# Reshaping a nanobody against a DUF4136 protein

Two helical stretches and the loops that follow them make up the surface this nanobody covers. One stretch presents a pair of alanines, while the other mixes glycines with larger side chains on its way to the end of the chain. The target is a DUF4136 domain-containing protein from unclassified Desulfobulbaceae.

Target sequence: MFKAKYFLPLFFVLFFLCSCGHKAAMVSSWVDSSGPDYHACDVLVIGVSKSEVVAKLWEAIFVEQFSAAGVQASANSVVIGHVPEPDRRSVEAAIQKAGAATVLITHVIDSSAETSTRPGFIRYEPGGFSHSLYGYYGRTYRAVYTPPLDVTRTTIRLETNLYDVAAARLIWSAQTEVRNPKLLRTDFGRVVGLLMTDMNKQGLLP

Starting nanobody: DVQLQESGGGLVQAGGSLRLSCAASGSISSHFILGWWRQAPGKEREFVARIMNDGSTLLADSVKGRFTISIDSAENTLALQMNRLKPEDTAVYYCFAMRGLLYWGQGTQVTVSS

Here is the predicted structure of the unmutated complex.
């Protein structure tokens, strides 16, 4: 079998490396240091969204990552069904049904779209064109202007809060940003990974 | 994209020991969480153990005192040392790693005979 397999893997690796970029960032976090040592445990996960698909995906990814860390968690959409705008009554019902000790809620706090212009640039190419019928006799160089390109960037700012149910207290809060989200498992997984990392750093995971 | 490969499974008598290894396609110490789950026939997957990048560990109550999880940085592997094995430990053992995303291995069979 000839070397075709070595060329294919190398080509794919280079292509993937060129496409890697940061889409998610931790903006800030806060933890309650004035009370007892709280932990994320028996977590009810609530993704606030009018889109059922978005809420379910966010909740499922968070539950999956809690489970990998050895923390029991439940998706709000599984416990009581999707609620587009959770209120006190729906949250209390989900807490009781799930037997939750803590609640993790994520919602959008800002959504912005910024259009930026990539600068145009000039390069010189041989084979410029004369305005006359007889202008072919000399090679001419002309400036080739690549016009500015308008690029729209979408940034979604999320707030994720962790509450202790028994104390009815906010025990941790974090803000994250996602640039140009495509509602993919990988995009949400990156954000959830940042949040899980911060919760561990703050001593909130077992 | 992370690829995980388990090894070290097999058949062992009750009371025996096995050591599972998990190799990752990249630096294993760069993952936030590494660990093991298992699935017995006809049962749901269950948590076994995990280790975080700060070295903190958590083991399921059913395996505490018998199993030890560790990272071997020199070999670039995650290890699960399983001592005093019981027939109830018979399962397919899956390695997992989390670095922004959660990745799973293919699994390795562990069989403990009475």
């Amino acid at each position: 079998m000839f070397k075709a397999k070595y060329f294919l893997p190398l080509f794919f690796v280079l292509f993937f490396l060129c496409s890697c970029g940061h889409k998610a960032a931790m903006v800030s976090s806060w933890v309650d240091s004035s009370g007892p040592d709280y932990h994320a445990c028996d977590v009810l996960v609530i993704g606030v969204s009018k889109s059922e698909v978005v809420a379910k995906l966010w909740e499922a990814i968070f539950v999956e990552q809690f489970s990998a860390a050895g923390v029991q968690a439940s998706a709000n959409s599984v416990v009581i069904g999707h609620v587009p705008e959770p209120d006190r009554r729906s949250v209390e019902a989900a807490i009781q049904k799930a037997g939750a000790a803590t609640v993790l809620i994520t919602h959008v706090i800002d959504s912005s779209a910024e259009t930026s212009t990539r600068p145009g640039f000039i390069r010189y190419e041989p084979g410029g064109f004369s305005h006359s019928l007889y202008g072919y006799y000399g090679r001419t160089y002309r400036a080739v202007y690549t016009p500015p390109l308008d690029v729209t960037r979408t940034t979604i700012r999320l707030e994720t809060n962790l509450y202790d149910v028994a104390a009815a207290r906010l025990i941790w809060s974090a803000q994250t940003e996602v640039r140009n989200p495509k509602l993919l498992r990988t995009d949400f997984g990156r954000v959830v990974g940042l949040l899980m990392t911060d919760m561990n750093k703050q001593g909130l995971l077992p | 994209d992370v690829q995980l490969q388990e090894s070290g499974g097999g058949l062992v008598q009750a009371g025996g020991s096995l050591r599972l290894s998990c190799a990752a396609s990249g630096s294993i110490s760069s993952h936030f969480i590494l660990g093991w789950w298992r699935q017995a026939p006809g049962k749901e997957r269950e948590f076994v153990a995990r280790i975080m990048n700060d070295g903190s560990t958590l083991l399921a109550d059913s395996v505490k005192g018998r199993f030890t999880i560790s990272i071997d940085s020199a070999e670039n592997t995650l290890a699960l040392q399983m001592n005093r094995l019981k027939p109830e430990d018979t399962a397919v053992y899956y390695c997992f790693a989390m670095r922004g995303l959660l990745y799973w291995g293919q699994g390795t069979q562990v069989t403990v005979s009475s």

All structures here are modeled, and every effect on binding is a computed estimate that no experiment has tested. Each step alters the current lead, meaning the best design so far. The target residues discussed fall within 64–71 and 185–206; all other numbers belong to the nanobody, counted sequentially along its chain.

## Step 1: R99N

What happens when Arg99, in the nanobody's third binding loop (CDR3), becomes asparagine? Predicted binding stays about the same. Neither side chain keeps a steady contact with the target, so the length and charge of arginine appear to matter little here. The starting design remains the current lead.

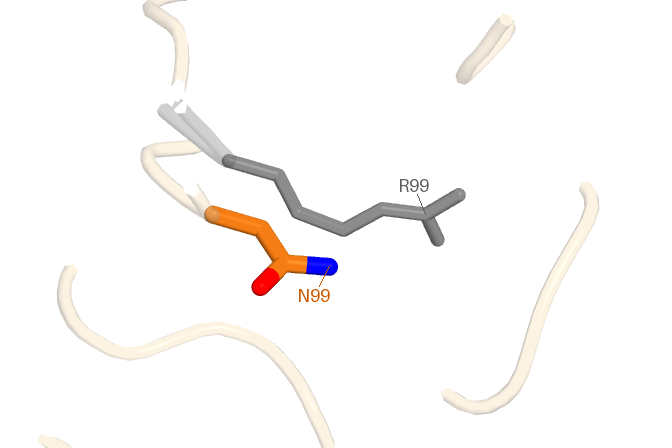
R99N is shown with the old side chain gray and the new one orange; target residues, blue in close-ups, are too distant to appear here. Each close-up shows one of several predicted models, with close polar atoms joined by dashes; the text goes by what most predictions agree on, which may be fewer bonds.

## Step 2: D54S/L101Y

How does the nanobody fare with serine for Asp54 in CDR2 and tyrosine for Leu101 in CDR3? The pair scores far below the current lead and is dropped. Beforehand, Asp54 grazes the target's Asn200 and Leu101 rests on its Gly189. The variant cannot be placed reliably on the target, leaving it unclear whether the lost charge, the larger ring or both are responsible.

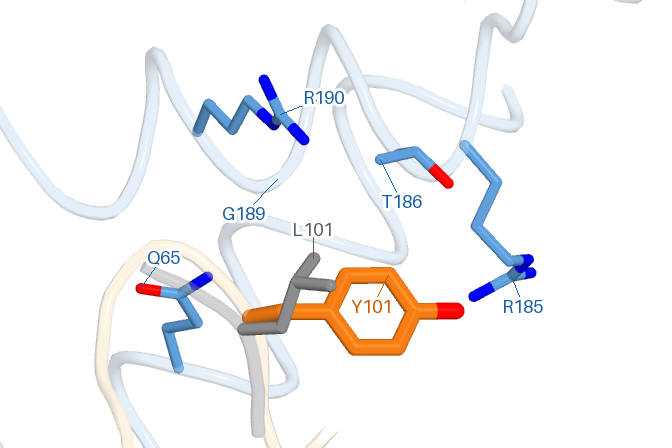
L101Y is shown with target residues Gln65, Arg185, Thr186, Gly189 and Arg190.

## Step 3: G100S

What does a serine in place of CDR3's Gly100 do? It is predicted to improve binding. Glycine only brushes the target's Gln65, Gly189, Arg190 and Gly193, whereas serine settles against Thr186, Gly189 and Arg190. A glycine in a helix leaves a shallow patch of surface, and a small side chain plausibly fills the one at Gly189. G100S joins the current lead.

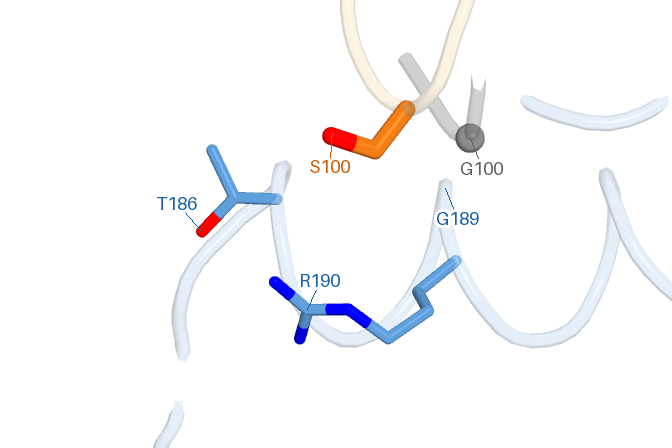
G100S is shown beside the target's Thr186, Gly189 and Arg190.

## Step 4: D54N

Does it matter if Asp54 becomes its neutral counterpart, asparagine? Predicted binding is far weaker, so aspartate stays. In the current lead, this CDR2 residue now forms a hydrogen bond with the target's Asn200, while the variant has no dependable bound arrangement. Asparagine is similar in size and can also form hydrogen bonds, which suggests that the charged carboxylate itself matters.

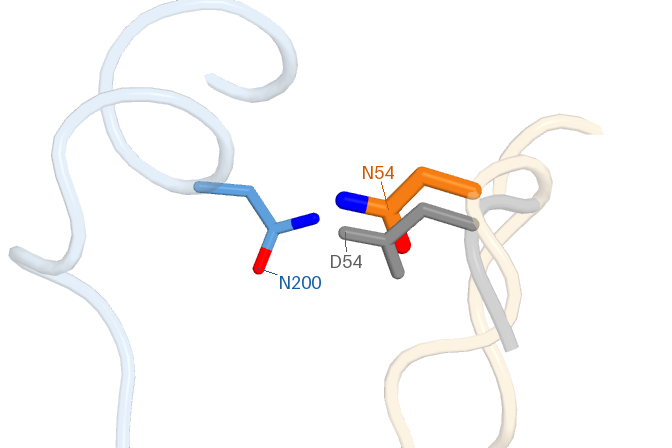
D54N is shown with the target's Asn200.

## Step 5: R50Y

How does tyrosine compare with arginine at position 50 of CDR2? R50Y ranks far lower and is discarded. Arg50 lies against the target's Ala69 and makes hydrogen bonds to the backbones of Ala69 and Pro206, linking both segments of the site. The variant's placement is too uncertain to read, but a rigid ring with one hydroxyl probably cannot reproduce that bridge.

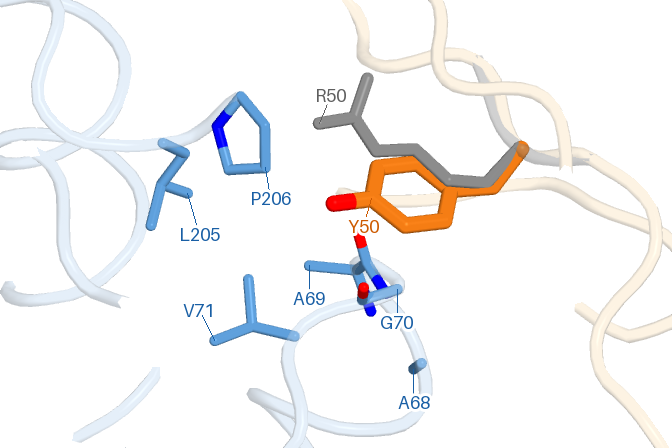
R50Y is laid onto the earlier design's pose, with target residues Ala68 to Val71, Leu205 and Pro206.

## Step 6: S56R/F96H

What follows when CDR2's Ser56 becomes arginine and CDR3's Phe96 becomes histidine? The combination is computed to be unfavorable, and the current lead stands. Ser56 hardly reaches the target's Asn200, while Arg56 forms hydrogen bonds with it and with the backbones of Leu205 and Pro206. His96 keeps phenylalanine's contact with target Ala68 and adds a bond to its backbone.

Elsewhere, the nanobody's Phe32, Trp37 and Leu101 gain contacts. However, Asp54 loses its bond to Asn200, Leu58 leaves Pro206, and Ser100 leaves Arg190. The new interactions may be worth less than those they displace, though neither substitution can be blamed alone.

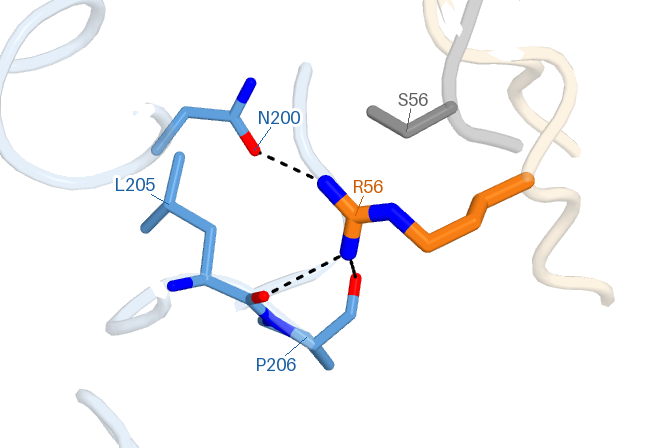
S56R is shown with the target's Asn200, Leu205 and Pro206.

## Step 7: F96H/R99P

What if F96H is paired with proline in place of Arg99, also in CDR3? This is predicted to impair binding severely, and neither change is kept. In the current lead, Phe96 sits on the target's Ala68 and Arg99 skims Gly189; the variant yields no trustworthy complex. Histidine may be too polar for its spot, or proline may constrain the loop, but the effects cannot be separated.

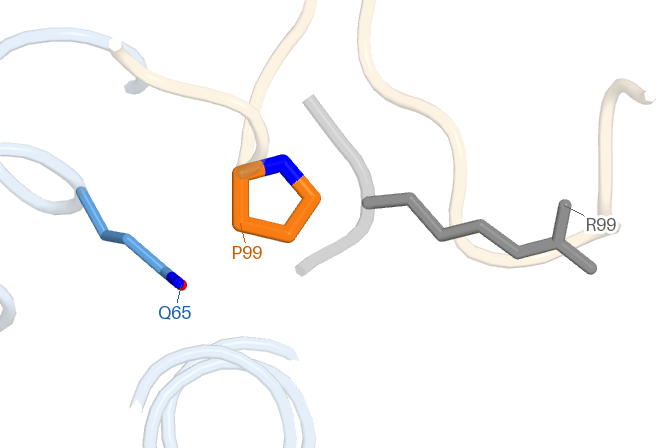
R99P is laid onto the earlier design's pose near the target's Gln65.

## Step 8: M98V/R99N

How does CDR3 respond to valine for Met98 together with asparagine for Arg99? The variant ranks higher and becomes the current lead. The contacts offer little explanation: Val98 meets the target's Gln65 as methionine does, and Asn99 only grazes Gln65 and Gly189. R99N alone makes no clear difference in step 1, albeit in an earlier design, which points toward valine. Its short, branched side chain may steady the loop.

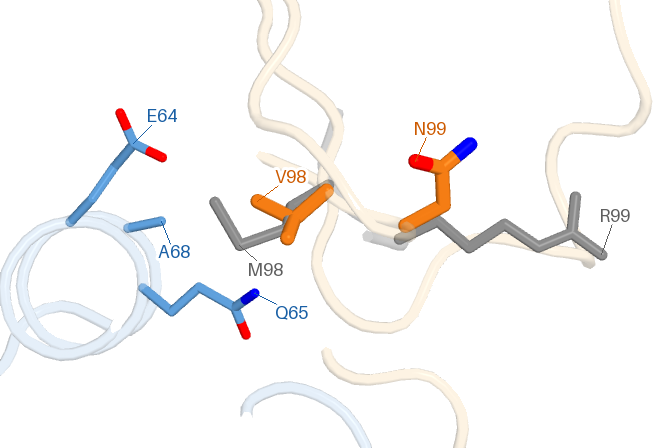
M98V/R99N is shown with target residues Glu64, Gln65 and Ala68.

## Step 9: L102R

What is the effect of exchanging CDR3's Leu102 for arginine? The design scores about level with the current lead, so leucine is retained. Both side chains lie against the target's Glu64, and arginine adds a salt bridge to it. Meanwhile, Ser100 loses contact with target Arg190. That loss, or the cost of drawing charged groups away from water, may offset the new pairing.

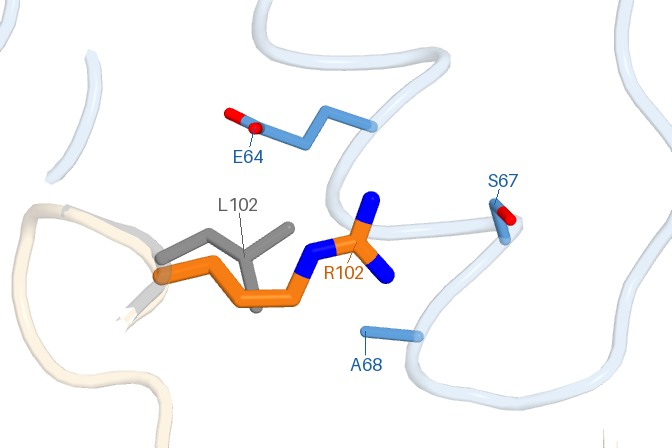
L102R is shown with the target's Glu64, Ser67 and Ala68.

## Step 10: R50W

How does tryptophan do in place of Arg50 in CDR2? It is computed to be highly unfavorable and is set aside. No convincing bound position emerges for the variant. As with tyrosine, an aromatic ring seems a poor substitute for the flexible, charged side chain that bonds to the target backbone at both Ala69 and Pro206.

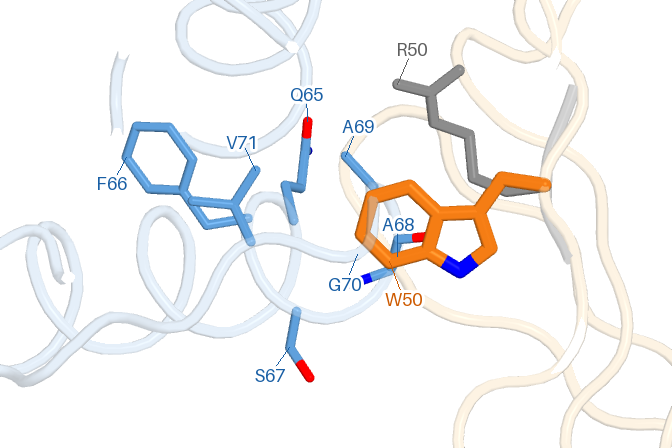
R50W is laid onto the earlier design's pose, with target residues Gln65 to Val71.

## Step 11: I33F

What happens when Ile33 in CDR1 becomes phenylalanine? Predicted binding is stronger, and I33F is carried forward. Isoleucine covers the target's Ala68 and Ala69; phenylalanine keeps both and extends to Gln65 and Met196. The small alanines probably leave room for a broad ring that spans the two helices.

The nanobody's Phe32 also gains contact with Arg190 and Leu194, and its framework residue Trp37 bonds to the backbone of Ala68, although Leu58 parts from Gly70.

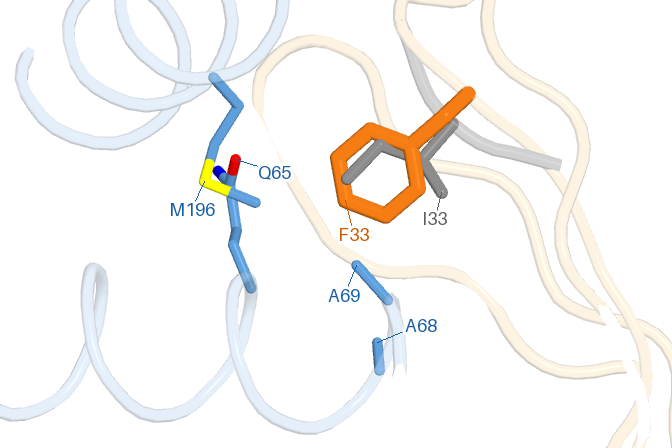
I33F is shown with the old binder laid onto the new pose, beside target residues Gln65, Ala68, Ala69 and Met196.

## Step 12: N53T

Does threonine in place of CDR2's Asn53 change the picture? The ranking is essentially unchanged, and asparagine stays. Asn53 makes only glancing contact with the target's Thr197, and threonine makes no lasting contact, so this position seems peripheral.

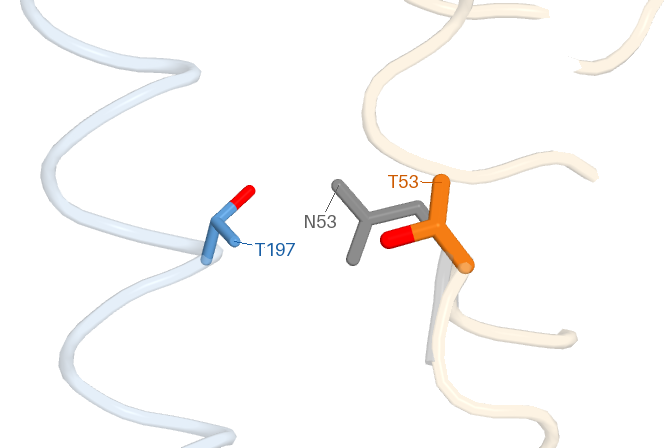
N53T is shown with the target's Thr197.

## Step 13: M52T/S100L

What comes of threonine for Met52 in CDR2 plus leucine for Ser100 in CDR3? The variant scores far below the current lead and is rejected. Met52 normally stretches across the target's Thr197, Asn200 and Leu205, while Ser100 fits against Thr186 and Arg190. The altered complex is too uncertain to inspect. Threonine may be too short or leucine too bulky, and either could account for the drop.

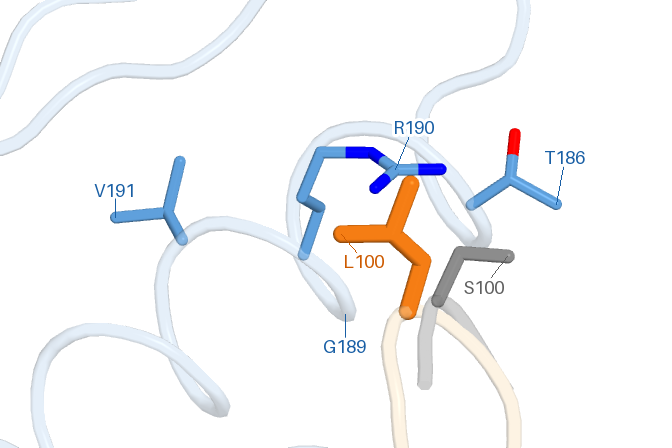
S100L is laid onto the earlier design's pose, with target residues Thr186, Gly189, Arg190 and Val191.

## Step 14: D54S/L102N

How does serine for CDR2's Asp54 combine with asparagine for CDR3's Leu102? Predicted binding is much weaker, so the current lead holds. Ser54 preserves the hydrogen bond to the target's Asn200, but Asn102 merely brushes Glu64 and Gln65, where leucine rests on Glu64 and Ala68. Phe32 also loses Arg190, Trp37 loses its bond to Ala68, and Met52 loses Leu205, while Leu58 regains Gly70.

The missing charge at 54 and the reduced packing at 102 are both plausible causes. Keeping the bond to Asn200 is not enough in this pair.

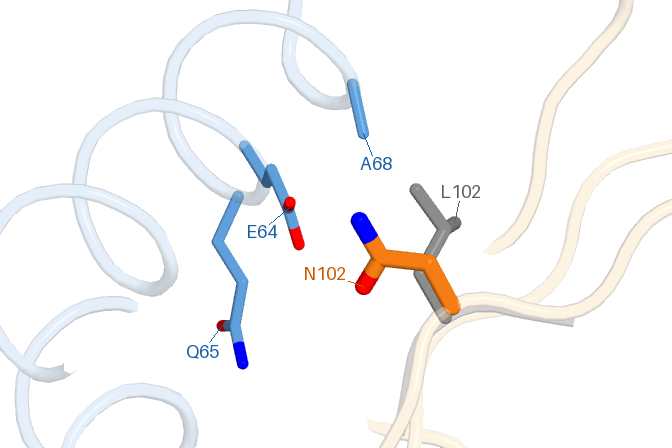
L102N is shown with the target's Glu64, Gln65 and Ala68.

## Step 15: F32V

What does replacing CDR1's Phe32 with valine do? It leaves predicted binding about where it is, and phenylalanine is kept. The ring touches the target's Arg190, Gly193, Leu194 and Thr197, whereas valine reaches only Gly193. The contacts do not explain why this costs so little; a broad footprint need not mean a large contribution.

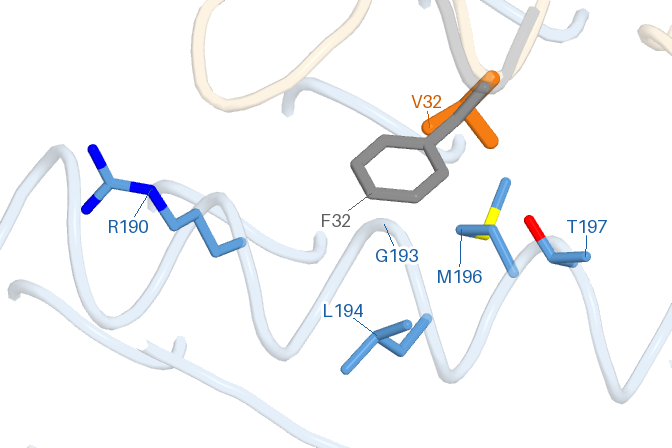
F32V is shown with target residues Arg190, Gly193, Leu194, Met196 and Thr197.

## Step 16: L101N

How does asparagine compare with leucine at position 101 of CDR3? The two rank about equally, so the substitution is not adopted. Leu101 leans on the target's Arg185 and Thr186, which Asn101 scarcely touches. A hydrophobic side chain may gain little from these polar neighbors.

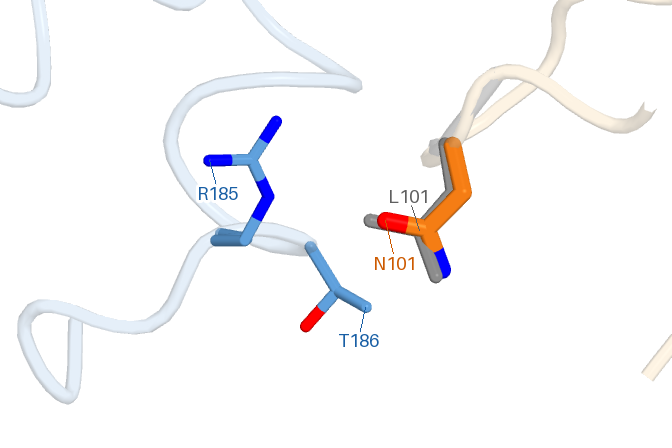
L101N is shown with the target's Arg185 and Thr186.

## The resulting design

The best design overall carries I33F/M98V/R99N/G100S. It ranks far higher than the starting nanobody, and its interface is predicted with confidence.

Final sequence: DVQLQESGGGLVQAGGSLRLSCAASGSISSHFFLGWWRQAPGKEREFVARIMNDGSTLLADSVKGRFTISIDSAENTLALQMNRLKPEDTAVYYCFAVNSLLYWGQGTQVTVSS

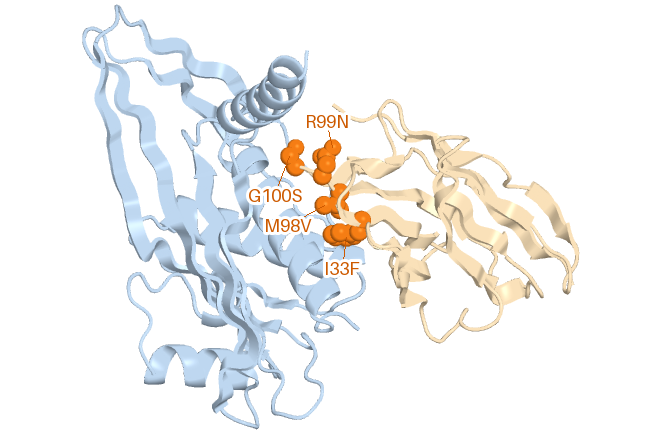
The final complex shows the target in pale blue and the nanobody in pale orange, with side chains that differ from the start as orange spheres.

## What this target wants from a binder

The predictions favor hydrophobic cover around the target's Ala68 and Ala69, supplied by the nanobody's Phe33, Trp37, Phe47, Phe96 and Leu102. Position 33 has the clearest support, with an aromatic ring reaching both helices. In CDR3, they favor a small serine over glycine at 100, and probably a compact valine at 98.

In CDR2, they favor arginine at 50 to bridge the target's backbone and aspartate at 54 facing Asn200, with Met52 and Ser56 meeting that same target residue. Positions 32, 53 and 101 tolerate the single substitutions tried, as 99 does asparagine and 102 does arginine.

The clearest things to avoid are aromatic rings at 50 and neutralizing Asp54. Thr52, Arg56, His96, Pro99, Leu100, Tyr101 and Asn102 also deserve caution, although each appears only in paired substitutions computed to be unfavorable.